# Side-chain replacements in a nanobody directed at a PemK/MazF family toxin

The target was a type II toxin-antitoxin system PemK/MazF family toxin from a Chloroflexota bacterium.

Target sequence: MTAYKRGDVVLLRYTSPDGAENGLRPAVVVSSETYHLGRGQVVLAAATSNLRAPQPGDTAVQHWEMAGLKGPTLVTGVLLTAPAEGVAKRLGTLSPEDLRGVEASLRLSLGM

Starting nanobody, numbered sequentially along the chain: EVQLVESGGGLVQAGGSLRLSCVASGITLSGRMMAWYRQPPGNERDWVATISGSKTFYADSVKGRFTVSRDNAKNTLYLQMNSLEPEDTATYYCWDFLSHIWGQGTLVTVSS

All structures and binding outcomes described here were predicted by computer, and none was measured.

## Trial 1. Positions 97 and 98

The starting design, the first incumbent, received two replacements in its CDR3 loop: F to M at position 97 and L to F at position 98. F97 had rested against target A60 and L74, while L98 only grazed target Q62. The variant ranked far lower, and no reliable binding pose emerged. Loss of the ring at position 97 may have contributed, but the two effects could not be separated.

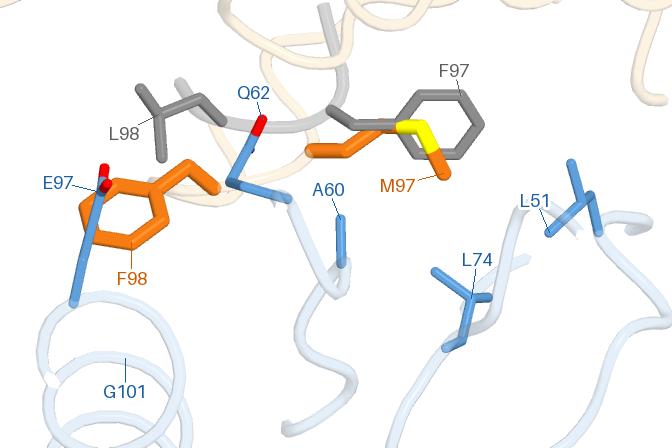
F to M at position 97 and L to F at position 98 near target A60, Q62 and L74, with old side chains gray, new ones orange and target residues blue. Only one of the repeated predictions is pictured each time, with dashes for its possible hydrogen bonds; a bond that most other predictions lack is treated as absent in the text.

## Trial 2. Position 52

In CDR2, S to D at position 52 replaced a serine that lay against target W64 and hydrogen-bonded to it. Predicted binding was weaker, and the nanobody could not be placed with confidence. A carboxylate is costly to remove from water and probably suited this spot beside an aromatic ring less well than a neutral hydroxyl.

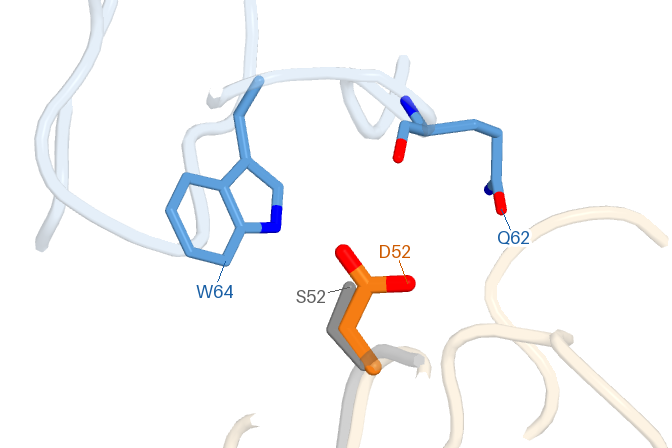
S to D at position 52, superimposed on the earlier pose, with target Q62 and W64.

## Trial 3. Positions 52 and 55

S to I at position 52 was paired with K to I at position 55. Both original residues touched target W64, and K55 also formed a salt bridge with target E65. The ranking was essentially unchanged, and the incumbent stayed. The nanobody adopted a different pose, with I52 against target P72 and I55 lacking a consistent partner. The tie therefore did not show that the original contacts were dispensable in the original pose.

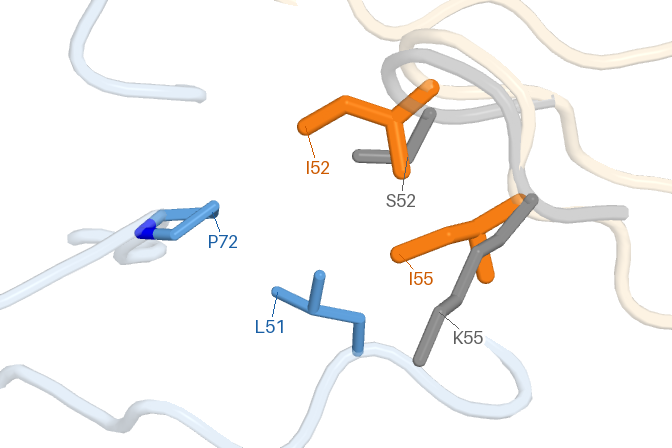
S to I at position 52 and K to I at position 55 near target L51 and P72, with the old binder overlaid on the new pose.

## Trial 4. Positions 57 and 97

This trial combined F to Q at position 57 with F to W at position 97. F57 had covered target W64, G71 and P72, and F97 target A60 and L74. The pair was computed to be strongly unfavorable and gave no dependable pose. Lost nonpolar packing at position 57, crowding at position 97, or both could have been responsible.

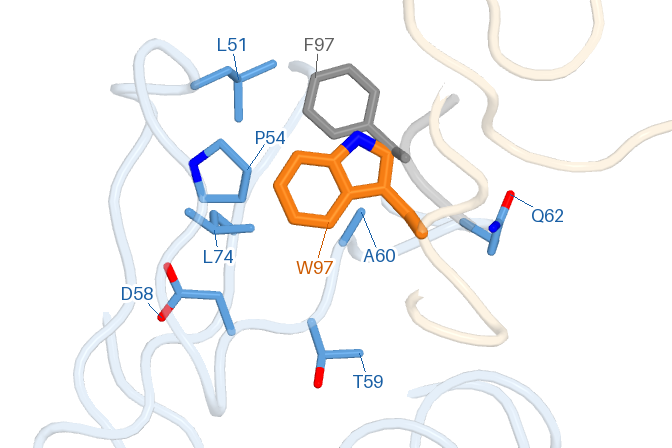
F to W at position 97 among target L51, P54, A60 and L74.

## Trial 5. Positions 55 and 97

K to R at position 55 accompanied F to W at position 97, altering the lysine beside target W64 and E65 and the ring on target A60 and L74. Predicted binding was much weaker, with no well-defined pose. Since arginine preserved the charge, suspicion fell on the bulky tryptophan shared with trial 4, although neither trial isolated it.

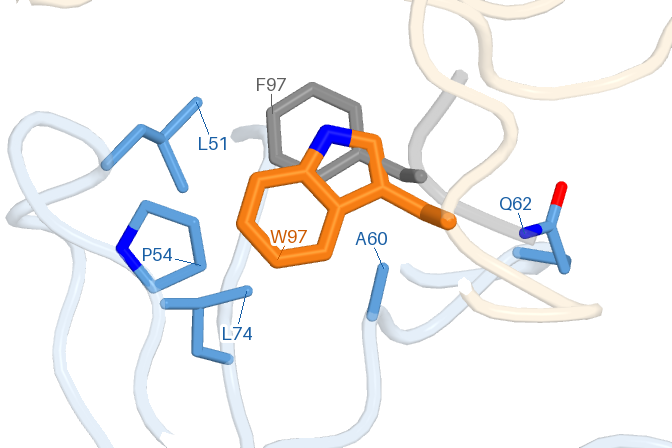
F to W at position 97 beside target A60, Q62 and L74.

## Trial 6. Position 98

L to K at position 98 changed a residue that merely brushed target Q62. The variant ranked higher and became the incumbent. Binder K98 formed a salt bridge with E97, on a target helix. The long, positively charged side chain apparently gave a nearly idle position a complementary partner.

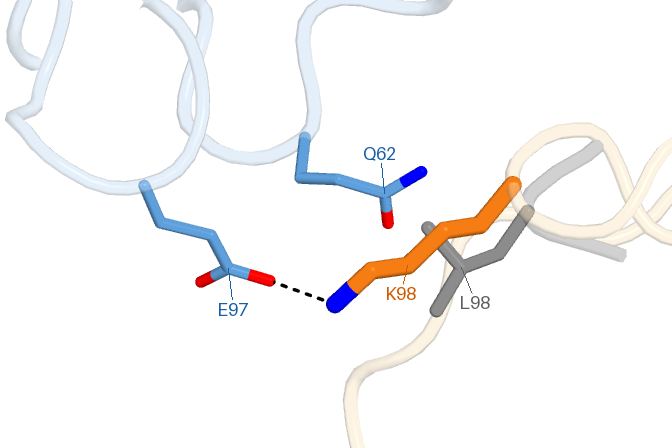
L to K at position 98 with target Q62 and E97.

## Trial 7. Positions 32 and 100

Next came R to N at position 32, in CDR1, and H to Q at position 100, in CDR3. R32 had marginal contact with target Q62, and H100 hydrogen-bonded to the backbone of target D58. The combination was computed to be favorable, and both replacements were carried forward alongside K98. N32 and Q100 made the same contacts as their predecessors, while binder T50 regained a contact with target L51 seen in the starting design. These small differences neither clearly explained the gain nor assigned it to one replacement.

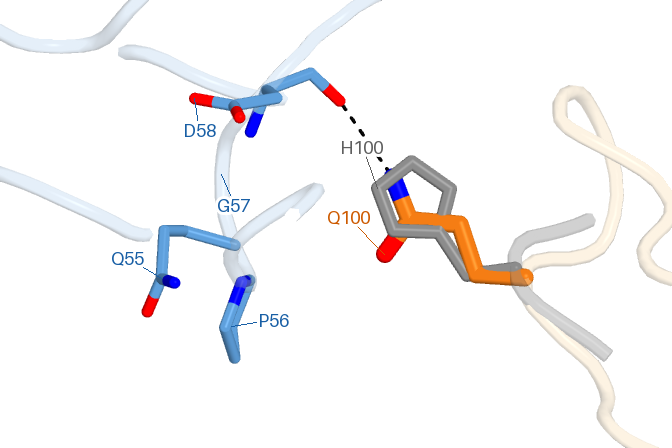
H to Q at position 100 beside target Q55, P56, G57 and D58.

## Trial 8. Position 95

W to T at position 95 exchanged a CDR3 ring that lay against target P54 for a small polar side chain. This design ranked far below the incumbent. T95 made no persistent contact with the target. Aromatic faces pack well against proline rings, and threonine was probably too short to substitute.

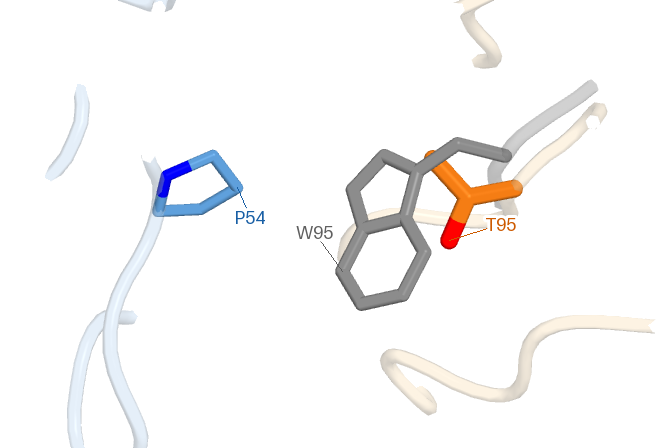
W to T at position 95 with target P54.

## Trial 9. Position 52

With S to L at position 52, the hydroxyl bonded to target W64 gave way to a larger hydrocarbon group. The replacement was computed to be highly unfavorable. The pose changed, leaving L52 only skimming target L51. Leucine could not supply the hydrogen bond and may not have fitted the space that serine occupied.

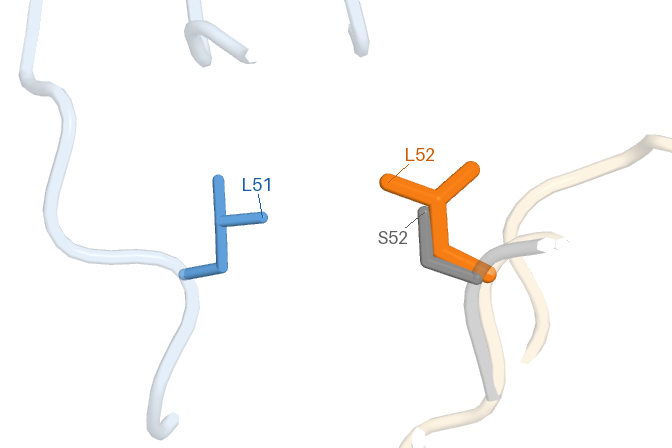
S to L at position 52 near target L51, with the old binder overlaid on the new pose.

## Trial 10. Positions 57 and 97

F to V at position 57 was made together with F to P at position 97. In the incumbent, F57 contacted target W64 and P72, and F97 target A60 and L74. Predicted binding was far weaker. In a shifted pose, V57 met target L51 and R52, while P97 only grazed target D58, T59 and S105. Binder M33 lost its backbone hydrogen bond to target Q62, and binder Y37 switched its hydrogen bond from the backbone of target L51 to that of P54. Removing both rings, perhaps compounded by proline's backbone constraint, seemed to disturb the wider interface.

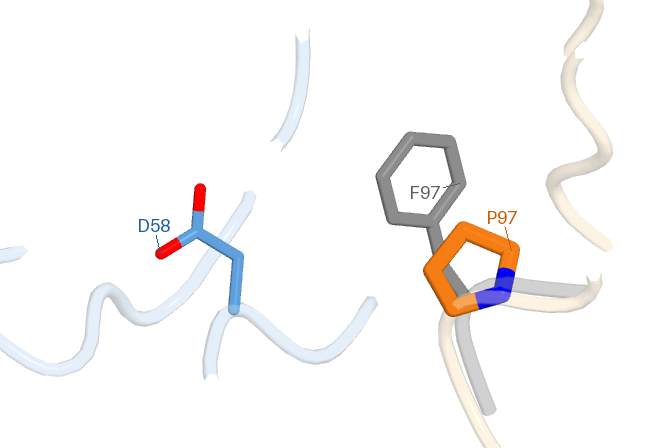
F to P at position 97 near target D58, with the old binder overlaid on the new pose.

## Trial 11. Positions 32 and 100

Two lysines were introduced: N to K at position 32 and Q to K at position 100. N32 had lightly touched target Q62, and Q100 had bonded to the backbone of target D58. The variant ranked about level with the incumbent and was not retained. K100 hydrogen-bonded to target S105 and the backbone of target P56 and D58, whereas K32 remained peripheral and binder T50 lost contact with target L51. Gains and losses may have cancelled.

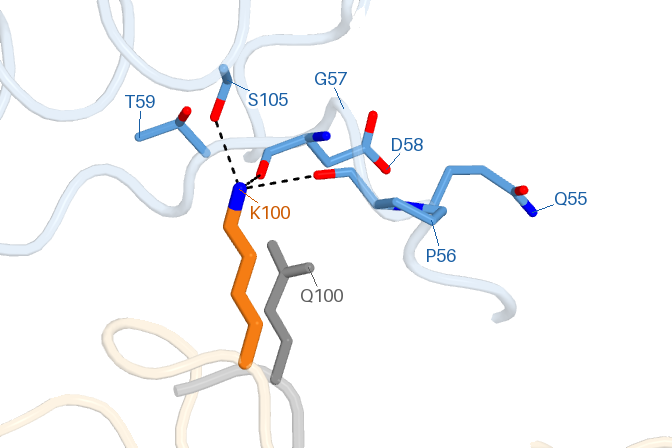
Q to K at position 100 with target P56, D58 and S105.

## Trial 12. Position 52

S to M at position 52 put a long, flexible side chain in place of the serine bonded to target W64. The design ranked much lower and yielded no trustworthy pose. Aspartate, leucine and methionine had each been unfavorable here, suggesting that this pose depended on serine's small size, its hydroxyl, or both.

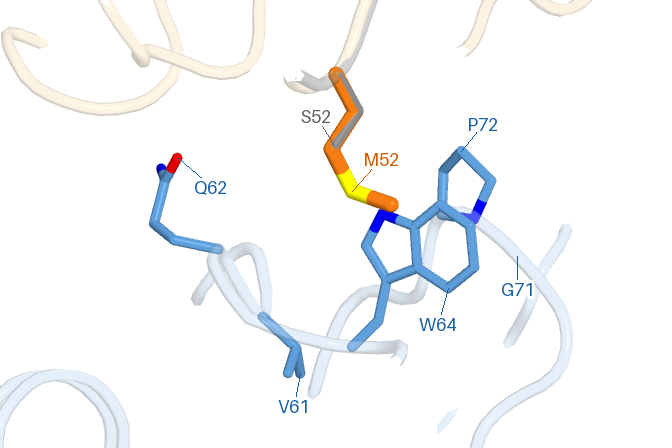
S to M at position 52, superimposed on the earlier pose, with target W64, G71 and P72.

## Trial 13. Positions 32 and 57

N to T at position 32 was combined with F to V at position 57. N32 had just reached target Q62, while F57 spanned target W64 and P72. Predicted binding weakened. T32 stayed marginal, and V57 retained only target P72. Binder W47 and S52 gained contacts with target R52 and P72, respectively, but the salt bridge from binder K55 to target E65 disappeared. The missing ring seemed the likelier cause, though it was not tested alone here.

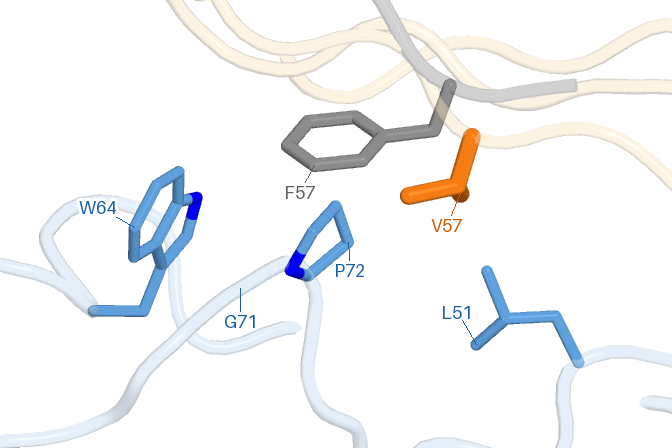
F to V at position 57 with target L51, W64, G71 and P72.

## Trial 14. Position 57

F to L at position 57 placed an aliphatic side chain where the ring had met target W64 and P72. It was computed to be strongly unfavorable. Like valine, L57 touched only target P72, and binder K55 again lost its salt bridge to target E65. New packing by binder W47, S52 and K55 did not compensate. Hydrophobicity alone thus appeared insufficient: the ring probably reached target W64 and helped keep the neighboring charges aligned.

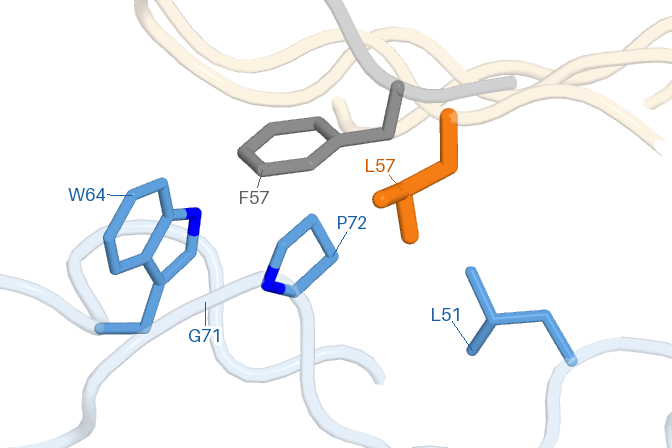
F to L at position 57 beside target W64, G71 and P72.

## Trial 15. Position 97

F to Y at position 97 added a hydroxyl to the ring resting on target A60 and L74. Predicted binding was about the same, so the incumbent stood. Y97 preserved both contacts, although binder T50 no longer touched target L51. The site apparently accepted a ring of similar shape without rewarding the hydroxyl.

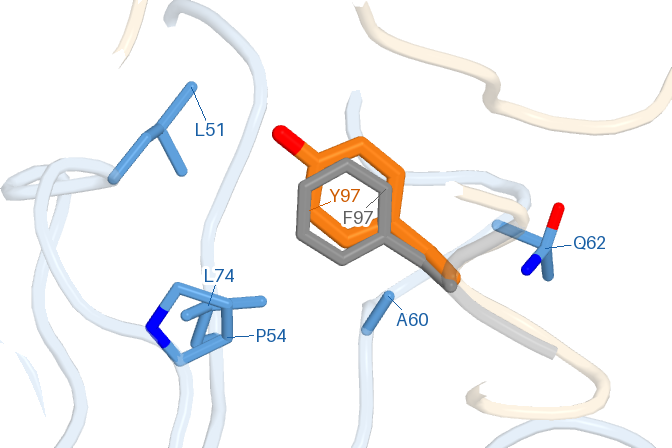
F to Y at position 97 with target P54, A60 and L74.

## Trial 16. Position 31

G to L at position 31 enlarged a CDR1 residue that scarcely reached target Q62. The replacement was computed to be neutral and was not kept. L31 made the same glancing contact, suggesting that the added bulk found no surface to cover.

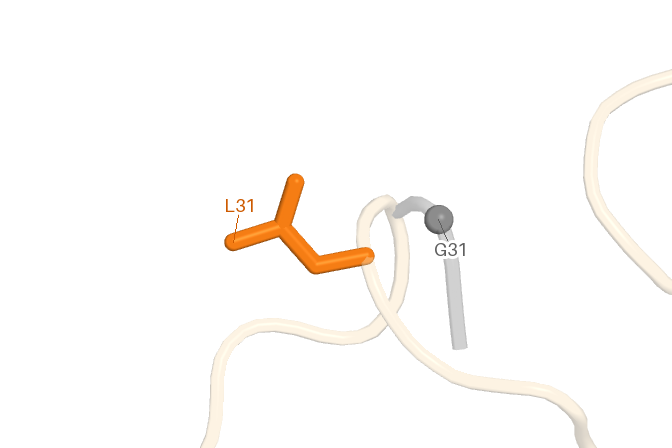
G to L at position 31, with no target residue near enough to be drawn.

## Trial 17. Position 100

Q to Y at position 100 replaced the glutamine hydrogen-bonded to the backbone of target D58. The variant ranked lower. Y100 leaned against D58 without forming that bond. This stretch of target loop seemed better served by a well-placed hydrogen bond than by ring packing alone.

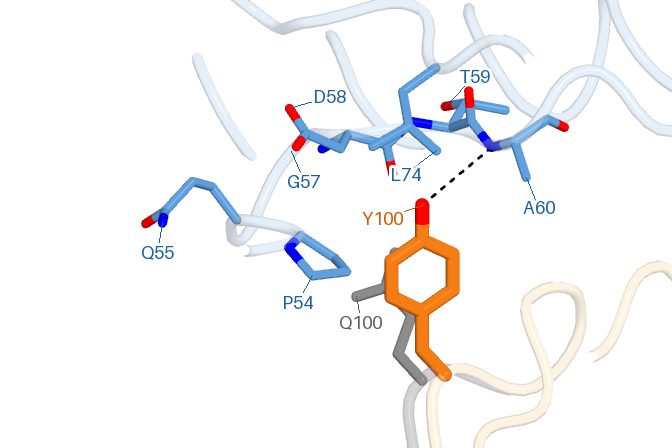
Q to Y at position 100 near target G57, D58 and T59.

## Trial 18. Position 97

F to V at position 97 shortened the side chain that contacted target A60 and L74. Predicted binding was weaker than the incumbent's. The nanobody took a different pose, in which V97 met target P54 instead. Set beside the tolerance of tyrosine, this suggested that a phenyl-sized ring was needed to fill the original site.

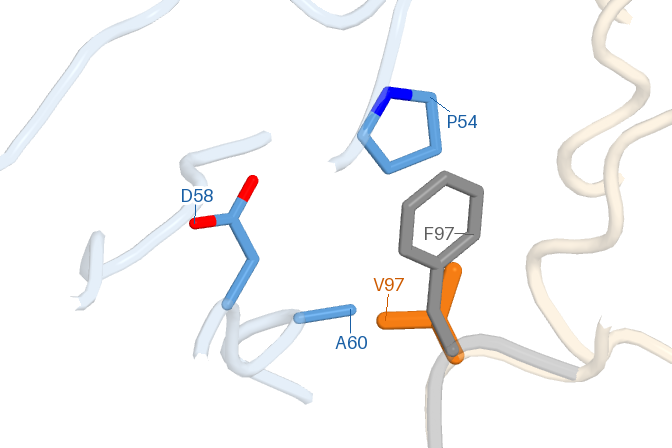
F to V at position 97 near target P54, D58 and A60, with the old binder overlaid on the new pose.

## Trial 19. Position 100

Q to K at position 100 was made on its own, again changing the residue bonded to the backbone of target D58. The variant ranked higher and became the incumbent. K100 kept that bond and added one to S105 on a target helix, probably because its long, flexible side chain could reach both. The design in trial 11 differed only in carrying K32, which implied that lysine there had offset the benefit.

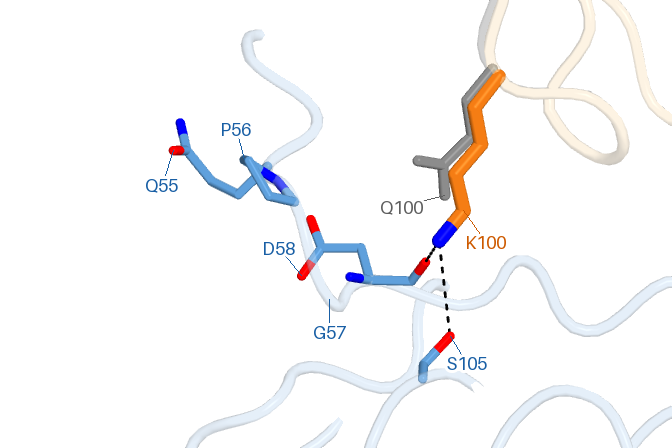
Q to K at position 100 beside target G57, D58 and S105.

## The final design and the target's preferences

The best design came from trial 19. It carried R to N at position 32, L to K at position 98 and H to K at position 100, the last by way of glutamine. It ranked far higher than the starting nanobody, although confidence in its predicted interface was moderate.

Final sequence: EVQLVESGGGLVQAGGSLRLSCVASGITLSGNMMAWYRQPPGNERDWVATISGSKTFYADSVKGRFTVSRDNAKNTLYLQMNSLEPEDTATYYCWDFKSKIWGQGTLVTVSS

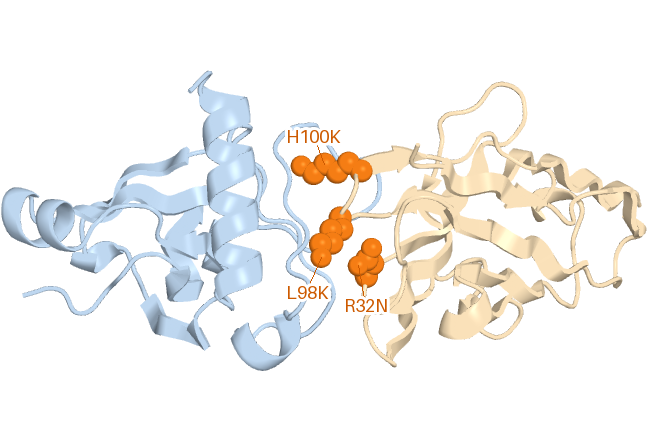
The final complex, with the target pale blue, the binder pale orange and side chains differing from the start shown as orange spheres.

The predictions favored keeping aromatic binder residues against the target's loops: W95 on P54, F57 across W64, G71 and P72, and phenylalanine or tyrosine at position 97 on A60 and L74. They also favored a small serine at position 52 beside target W64, with the nearby binder K55 paired to target E65. Binder M33, Y37, D46, W47 and T50 supplied further contacts, including a salt bridge from D46 to target R52, but were never varied.

The clearest predicted gains came from lysines with specific partners: binder K98 with target E97, and binder K100 with target S105 and the D58 backbone. Positive charge at position 32 and bulk at position 31, where contact was slight, offered no benefit. The predictions argued against smaller, nonaromatic residues at positions 57, 95 and 97, bulky or acidic residues at 52, tyrosine at 100 and, less certainly, tryptophan at 97.